Student: How can an antibody grip a surface where hydrophobic side chains lie among charged groups and exposed backbone? Covering the former is favorable, but burying polar atoms without partners is costly. My target is a bacterial VOC domain-containing protein.

Target sequence: MTPHLRIARPVTNLAQSKEMYCLGLGLKELGEFSEHDGFSGVMLGLEDASWHLEFTVCHRHPVEPAATADDLLVLYYPDKNQWQKTCQQMLDAGFLTINSFNPYWDVAGRTFIDNDGYRIVLQNRAWPPA

Starting antibody Fv: VH: EVQLVQSGAEVKKPGSSVKVSCKASGGTSKPYFSSWVRQAPGQGLEWMGVILTSIGVANYAQKFQGRVTITADESTSTAYMELSSLRSEDTAVYYCARREGTISGYDSWGQGTLVTVSS VL: NFMLTQPHSVSESPGKTVTISCTRSSGDDELANVQWYQQRPGSAPTTVIYEDDKRPSGVPDRFSGSIDSSSNSASLTISGLKTEDEADYYCQSYDLDAKEEVFGGGTKLTVL

Predicted complex (target, then binder):
Amino acid sequence: MTPHLRIARPVTNLAQSKEMYCLGLGLKELGEFSEHDGFSGVMLGLEDASWHLEFTVCHRHPVEPAATADDLLVLYYPDKNQWQKTCQQMLDAGFLTINSFNPYWDVAGRTFIDNDGYRIVLQNRAWPPA
Amino acid sequence: EVQLVQSGAEVKKPGSSVKVSCKASGGTSKPYFSSWVRQAPGQGLEWMGVILTSIGVANYAQKFQGRVTITADESTSTAYMELSSLRSEDTAVYYCARREGTISGYDSWGQGTLVTVSS
Amino acid sequence: NFMLTQPHSVSESPGKTVTISCTRSSGDDELANVQWYQQRPGSAPTTVIYEDDKRPSGVPDRFSGSIDSSSNSASLTISGLKTEDEADYYCQSYDLDAKEEVFGGGTKLTVL
Repeated sequence: MTPHLRIARPVTNLAQSKEMYCLGLGLKELGEFSEHDGFSGVMLGLEDASWHLEFTVCHRHPVEPAATADDLLVLYYPDKNQWQKTCQQMLDAGFLTINSFNPYWDVAGRTFIDNDGYRIVLQNRAWPPA
Repeated sequence: EVQLVQSGAEVKKPGSSVKVSCKASGGTSKPYFSSWVRQAPGQGLEWMGVILTSIGVANYAQKFQGRVTITADESTSTAYMELSSLRSEDTAVYYCARREGTISGYDSWGQGTLVTVSS
Repeated sequence: NFMLTQPHSVSESPGKTVTISCTRSSGDDELANVQWYQQRPGSAPTTVIYEDDKRPSGVPDRFSGSIDSSSNSASLTISGLKTEDEADYYCQSYDLDAKEEVFGGGTKLTVL
């Protein structure tokens, strides 16, 4: 029995983060909530994926995003054409490309940073390795 | 509407450095990307680098790596570009340009800063 | 690294239509995410097209952009030319491998 993964992250602007990740990664809004016990959030994912992202704000005590340079979300794209297209979509959505903190991720991948400093690697390799 | 106002023209000697400022006003423009583009006399546009002002992460064109530093001060809504080891071929108009994080195109450009490098 | 090639100059009469091309040099990647900037003499550039074919607020709909993947090129089309359209025009895209923005060499548009 394989669990479903949620990655929850505080953000500074829900609408902006939603737009970036929907445009960049092609994610869909799976749900949202407003002012539930002082929090608002949006869930973004893909129809058949066993994972999704949740972005939240705490209205009473705003949480500053504080990911380190080596805190990563890594997505594997074995097909080079899909990988290139997704990299282009990330740029169109306003992500900045940067040199990876761990240079391993620059060999077959590209590291993108969002408006809150969260880092996403698009890796042009299969998982698991052949 | 965001307006970008740059520091005034400068005359510099070869081997010195220049630091150009770019102050944003007229909006609550956070976070945004501040890019730097230069234009030598009679030449085209040349990208130098970019900073995400909210977190201070920068990326530079390889041609300028090691000579350019782009920084931001959120408290004053000001970005800075410093170019060191100046040569005569660095004579150009230096522009800052801004974009919000959700689009690729620049939504504002500064007026430009002429930097002249001569003996 | 790739280059973006534009014609050095184009000219056309008021009221007519002009197309300015922007061609990516050889390589595996297709041209995408193209911006177009207008620069009048003595002025800073302004954006007239972003993300291939989108117009910023305030840019007239006689400005349009397109991509032709078969020739790996982008085009800026200006219909109903006016004398105020006389300017230099630059295309810009992004080099993913170099992590750099790339500008075309610029095209001087003359409206006669």

Tutor: Every structure and binding change here is computed by a model, and none is measured. Numbering runs sequentially along each chain, without an antibody numbering scheme. We compare each variant with the parent sequence, meaning the best design so far.

Student: Does the heavy-chain F33Y variant retain less affinity than the starting design?

Tutor: No, it is predicted to retain about the same. This CDR-H1 ring still rests against target G94 and L96, and tyrosine adds a hydrogen bond to the G94 backbone. That bond may only repay the cost of taking the hydroxyl out of water. Phenylalanine stays.

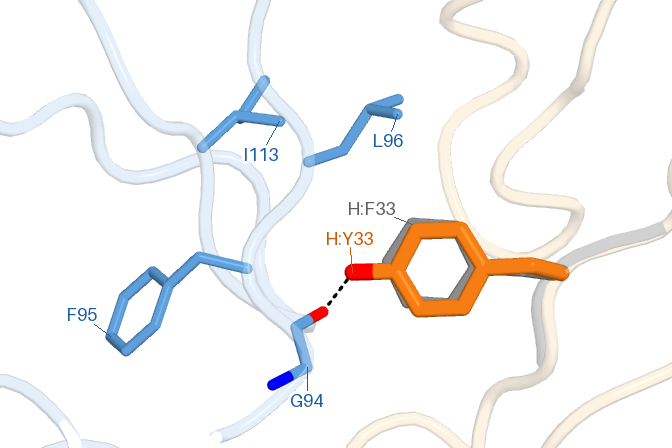
Heavy-chain F33Y beside target G94 and L96, with the old side chain gray, the new one orange and target residues blue. The close-ups each come from a single predicted structure, whose polar contacts are dashed; a bond that most other predictions lack is treated as absent in the text.

Student: How would you classify heavy-chain L52D+T102W with light-chain N33Y+D97E: enhancing, neutral or detrimental?

Tutor: Strongly detrimental to predicted affinity. In the parent sequence, heavy-chain L52 and T102 touch target N115 and E19, while light-chain N33 and D97 pair with target D92 and R110. The variant cannot be placed reliably, so its contacts offer no explanation, and no single mutation can be blamed.

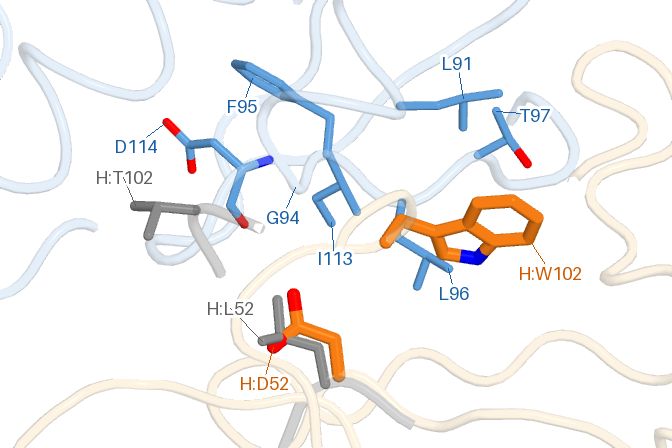
Heavy-chain L52D+T102W laid onto the parent's pose, near target L91, G94, L96 and I113.

Student: Does heavy-chain I103R with light-chain A32N+D97R make the association less stable?

Tutor: No, modelled stability is about the same, and the parent sequence stands. Light-chain D97R trades a salt bridge with target R110 for a position near the like-charged target K80. Light-chain N32 only grazes target Q88, and heavy-chain position 103 remains peripheral. New packing elsewhere, against target N115 and L23, may compensate.

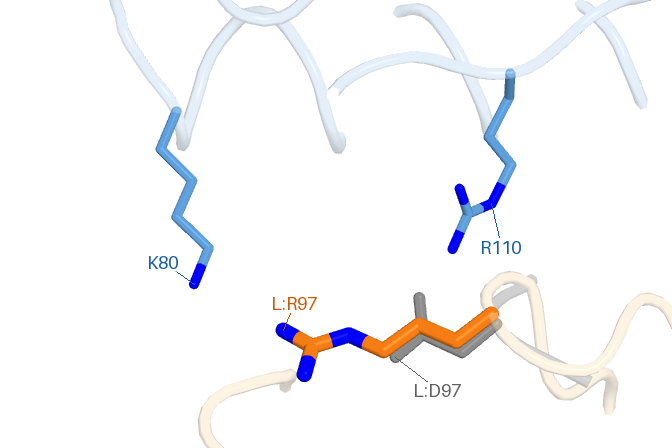
Light-chain D97R with target K80 and R110.

Student: Is the effect of heavy-chain S54D on affinity positive, negative or null?

Tutor: Negative, by a large predicted margin. This CDR-H2 serine hydrogen-bonds to the backbone of target N115, whereas the aspartate variant has no dependable pose. A hydroxyl can donate a hydrogen bond and a carboxylate cannot, so aspartate probably leaves a charge without a partner.

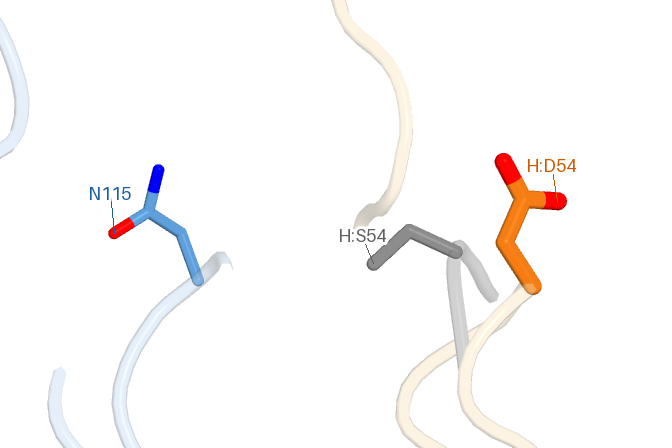
Heavy-chain S54D with target N115.

Student: Imagine a version differing only by heavy-chain P31G. How would its affinity compare?

Tutor: Expected affinity is roughly unchanged. Proline in CDR-H1 leans on target N115, while glycine makes no lasting contact, suggesting that this packing contributes little. The mutation is not kept.

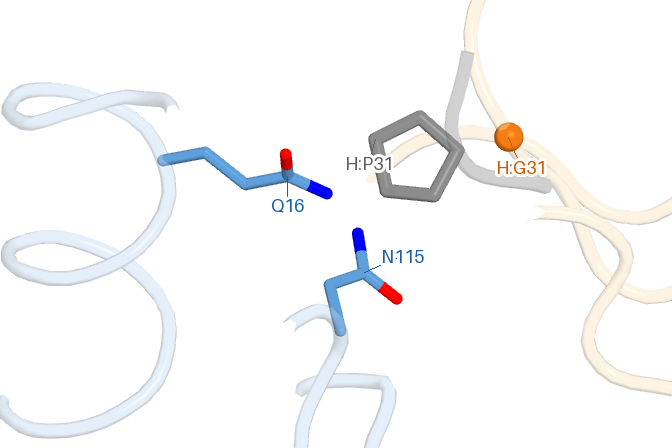
Heavy-chain P31G with target Q16 and N115.

Student: Does heavy-chain F33M impair binding?

Tutor: No, it greatly improves predicted binding and enters the parent sequence. Methionine keeps the contact with target L96 but leaves G94. In CDR-H3, heavy-chain R99 gains hydrogen bonds to the backbone of target L91 and D92, and heavy-chain T102 bonds to target E19, although heavy-chain V57 loses target I113. Replacing a rigid ring with a flexible chain may let the neighboring loop settle.

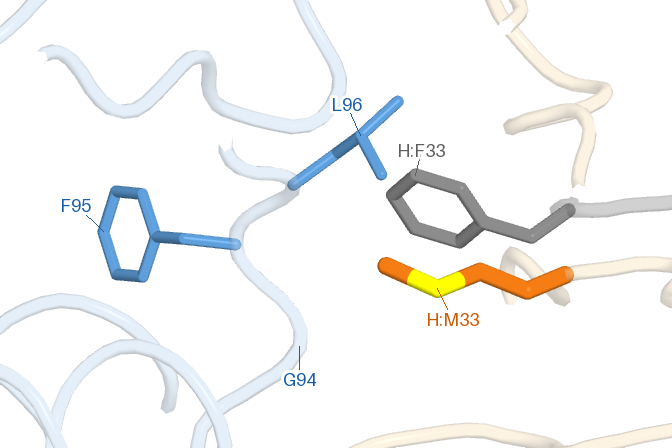
Heavy-chain F33M with target G94, F95 and L96.

Student: Does the light-chain K99E variant retain less affinity than this parent sequence?

Tutor: Yes, it is predicted to retain less. The CDR-L3 lysine lies against target I98 and hydrogen-bonds to target N99, despite the positive target R110 nearby. Glutamate only packs against target T97. The lysine's contacts apparently matter more than relieving that repulsion.

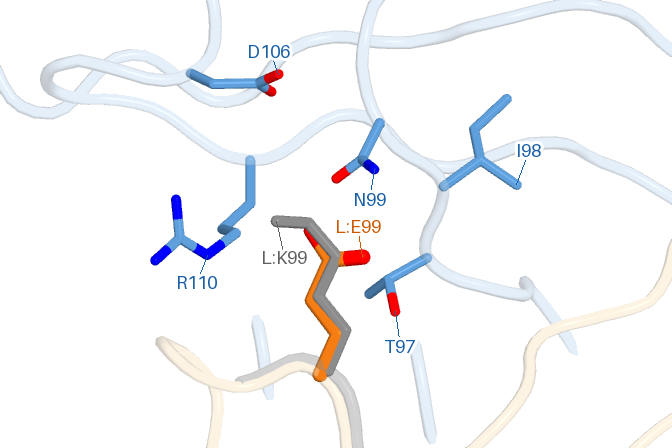
Light-chain K99E with target T97, I98, N99 and R110.

Student: Is heavy-chain M33I+G101D with light-chain K99M enhancing, neutral or detrimental?

Tutor: Strongly detrimental in the prediction. Locally, things look reasonable: heavy-chain I33 still touches target L96, heavy-chain D101 gains bonds to target Q16 and G94, and light-chain M99 lies along target T97 to N99. However, the heavy-chain R99 and T102 hydrogen bonds that arrived with F33M disappear. That loss may explain the drop, though the responsible mutation is uncertain.

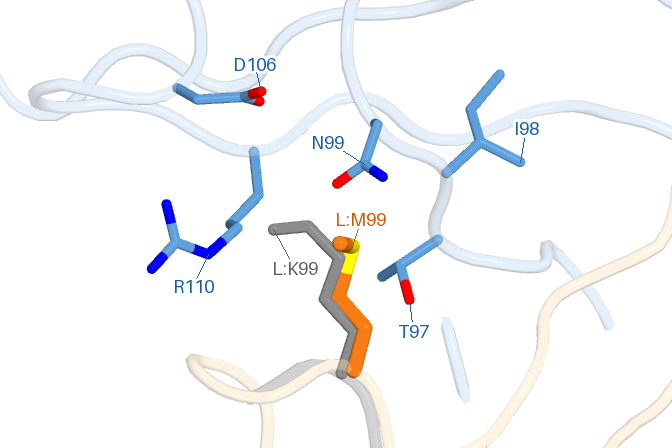
Light-chain K99M with target T97, I98, N99 and R110.

Student: Does heavy-chain M33L+G101L+S104P make the association less stable?

Tutor: No, the modelled association becomes more stable, and all three are carried forward. Where glycine hardly reached the target, heavy-chain L101 packs against target Q16, M20 and G94 and bonds backbone to backbone with G94. Heavy-chain P104 replaces a hydrogen bond to target D92 with packing, and heavy-chain L33 only brushes target G94. Covering the hydrophobic target M20 with leucine is a plausible benefit, but the mutations share the credit.

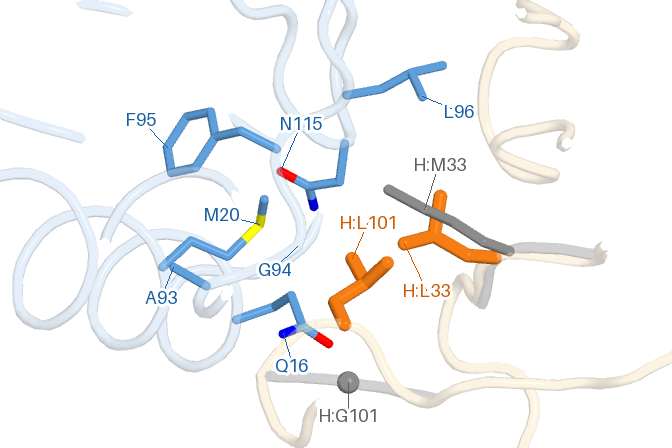
Heavy-chain M33L+G101L with target Q16, M20, G94 and L96.

Student: Is the effect of heavy-chain V57A+L101P+D107I with light-chain N33R positive, negative or null?

Tutor: Negative for computed affinity. Heavy-chain P101 preserves the backbone bond to target G94 but gives up leucine's packing. Light-chain R33 forms a salt bridge with target D92, heavy-chain A57 touches target I113, and heavy-chain position 107 stays off the interface. The lost packing may outweigh these gains.

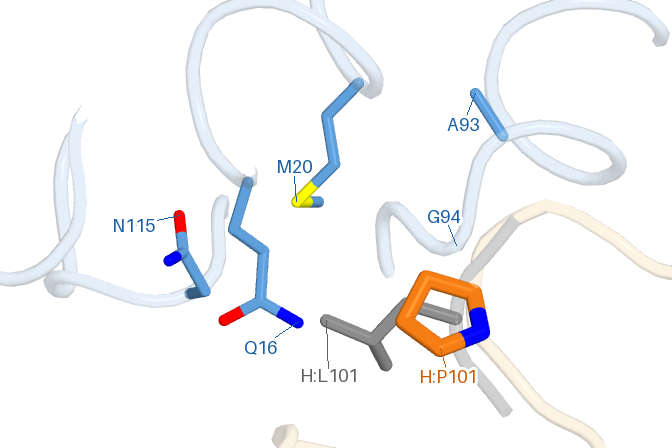
Heavy-chain L101P with target Q16, M20 and G94.

Student: Suppose the only difference is heavy-chain R99P. How would affinity compare?

Tutor: It is predicted to be far lower. Arginine bonds to the backbone of target L91 and D92, near a helix end, where carbonyls often need donors. Proline cannot donate and makes no lasting contact. Heavy-chain L101 also loses its hold on target Q16, M20 and the G94 backbone, so the loop's shape probably suffers too.

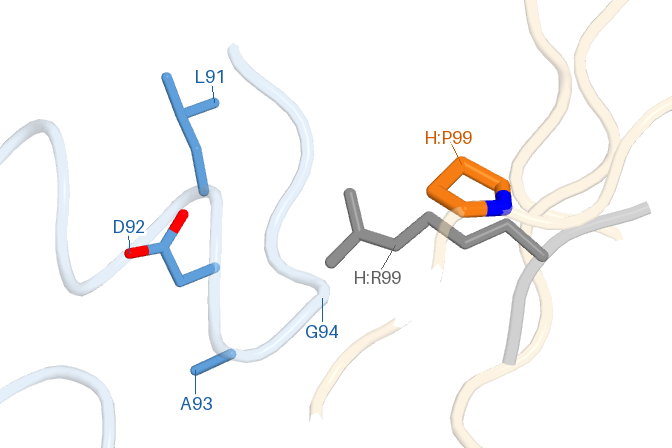
Heavy-chain R99P with target L91, D92, A93 and G94.

Student: Does heavy-chain K30N+V57F+L101N impair binding?

Tutor: Yes, predicted binding is severely impaired. Heavy-chain position 30 still only skims target Q16, and heavy-chain F57 gains packing with target I98. Heavy-chain N101 keeps the backbone bond to target G94, but neither it nor heavy-chain T102 now covers target M20. This again suggests that nonpolar packing matters there, without isolating it.

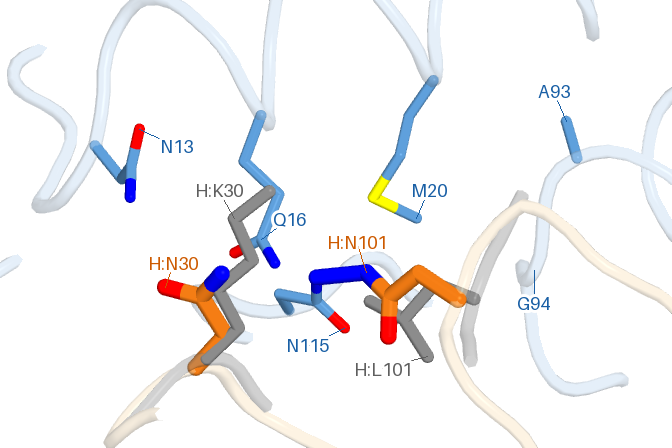
Heavy-chain K30N+L101N with target Q16, M20 and G94.

Student: Does the light-chain A32G variant retain less affinity?

Tutor: No, computed affinity is about the same, and alanine stays. It has no persistent contact in this parent sequence, and glycine merely grazes target Q88, so the methyl group seems dispensable.

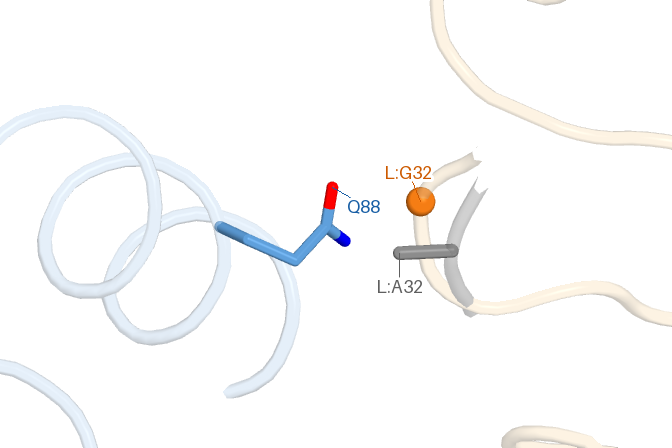
Light-chain A32G with target Q88.

Student: How would you classify heavy-chain P31S+I103L with light-chain N33T+L96F?

Tutor: As enhancing predicted affinity, so this becomes the parent sequence. In CDR-L3, light-chain L96 touched target W83, C87 and R110. Phenylalanine leaves W83 and spreads across target C87, L91, T97, R110 and F112, a partly hydrophobic patch that should suit a broad ring. Light-chain T33 keeps a hydrogen bond to target D92 and adds bonding to Q88. The backbone of heavy-chain S31 bonds to target Q16, while heavy-chain L103 remains marginal. Their individual contributions are unresolved.

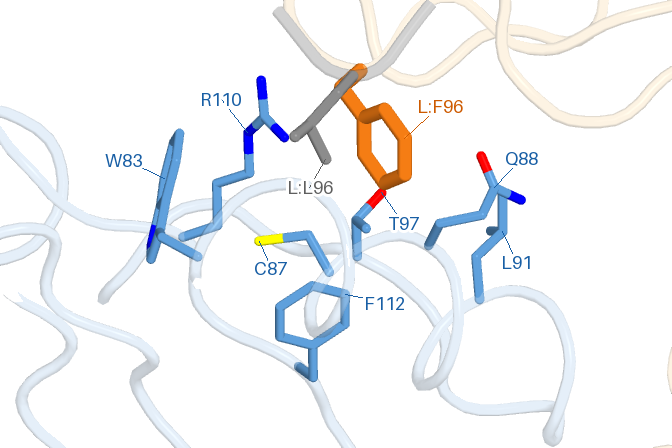
Light-chain L96F with target W83, C87, L91, T97, R110 and F112.

Student: Does heavy-chain I55P make the association less stable?

Tutor: No, expected stability is about the same, and isoleucine stays. It covers target I113, D116 and G117, while proline covers N115, D116 and G117. Heavy-chain L52 takes over the contact with target I113, which may balance the exchange.

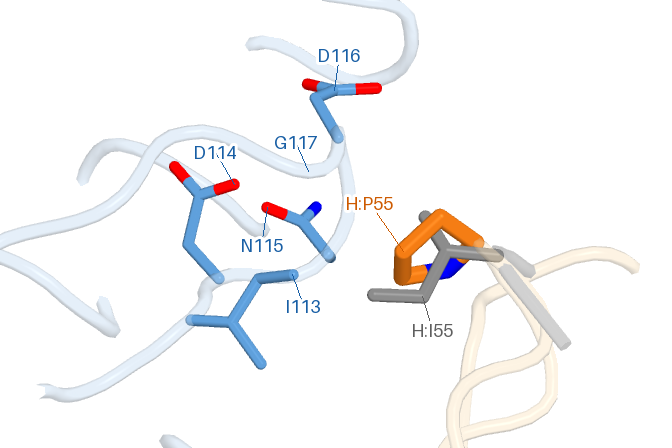
Heavy-chain I55P with target I113, N115, D116 and G117.

Student: Is the effect of heavy-chain L101G+T102V with light-chain T33N+F96L positive, negative or null?

Tutor: Strongly negative, by prediction. Heavy-chain G101 loses leucine's packing and the backbone bond to target G94. Heavy-chain V102, lacking threonine's hydroxyl, cannot bond to target E19 and also leaves M20 and L23. The light-chain reversions surrender hydrogen bonding to target Q88 and packing against L91 and F112. Several losses probably add up.

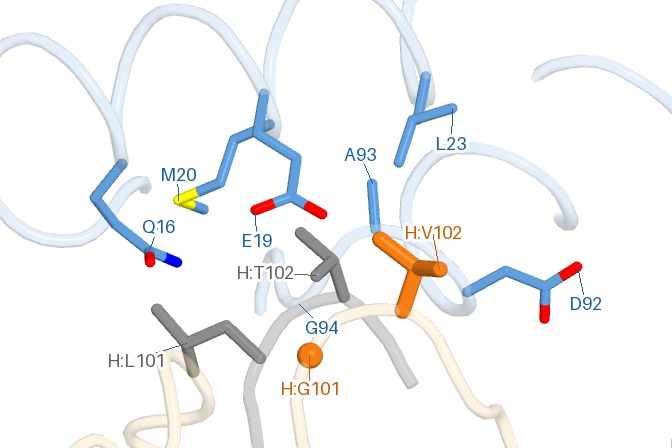
Heavy-chain L101G+T102V with target Q16, E19, M20, L23 and G94.

Student: Picture the parent sequence with just light-chain Y94P. How would its affinity compare?

Tutor: Predicted affinity is comparable, and tyrosine stays. Proline keeps the packing against target L91 but loses the hydrogen bond to target T97. That bond appears nonessential, though new contacts elsewhere, including heavy-chain S29 with target Q16, may mask its loss.

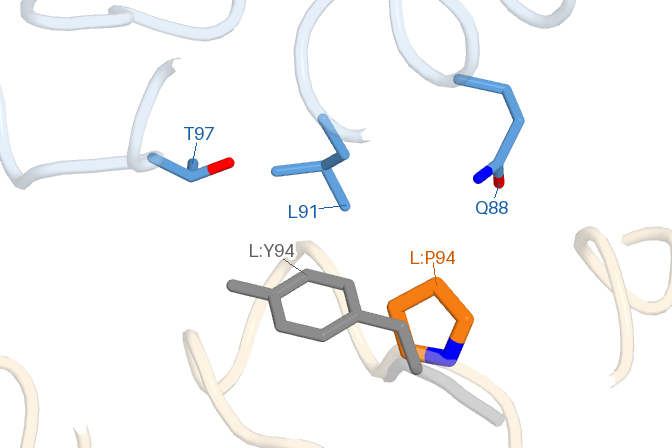
Light-chain Y94P with target Q88, L91 and T97.

Student: Which design ranks best overall?

Tutor: The one carrying heavy-chain P31S+F33L+G101L+I103L+S104P and light-chain N33T+L96F. Its predicted binding is far better than the start's, and its interface is modelled with confidence.

Its sequence: VH: EVQLVQSGAEVKKPGSSVKVSCKASGGTSKSYLSSWVRQAPGQGLEWMGVILTSIGVANYAQKFQGRVTITADESTSTAYMELSSLRSEDTAVYYCARRELTLPGYDSWGQGTLVTVSS VL: NFMLTQPHSVSESPGKTVTISCTRSSGDDELATVQWYQQRPGSAPTTVIYEDDKRPSGVPDRFSGSIDSSSNSASLTISGLKTEDEADYYCQSYDFDAKEEVFGGGTKLTVL

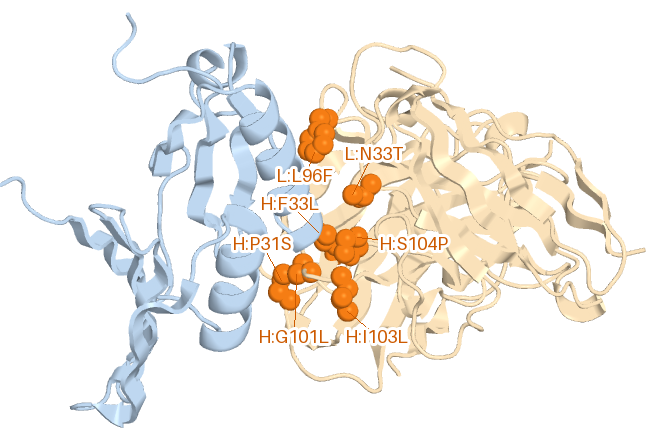
The whole final complex, with the target pale blue, the binder pale orange and side chains that differ from the start as orange spheres.

Student: What does this target want from a binder?

Tutor: The predictions favor hydrogen-bond donors facing its exposed backbone: heavy-chain S54 at target N115, and heavy-chain R99 at target L91 and D92. Single mutations support both. They also favor methionine over an aromatic ring at heavy-chain 33, where the best design has leucine, and lysine over glutamate at light-chain 99.

Evidence from combined mutations is less direct. It favors leucine at heavy-chain 101 over target M20, a hydroxyl at heavy-chain 102 for target E19, a small polar residue at light-chain 33 for target Q88 and D92, and an aromatic ring at light-chain 96 against target L91 and F112.

Heavy-chain 31 and 55 and light-chain 32 and 94 tolerate the single substitutions tried. The predictions argue against aspartate at heavy-chain 54, proline at heavy-chain 99, and combinations that add local contacts while loosening CDR-H3's hold on the target.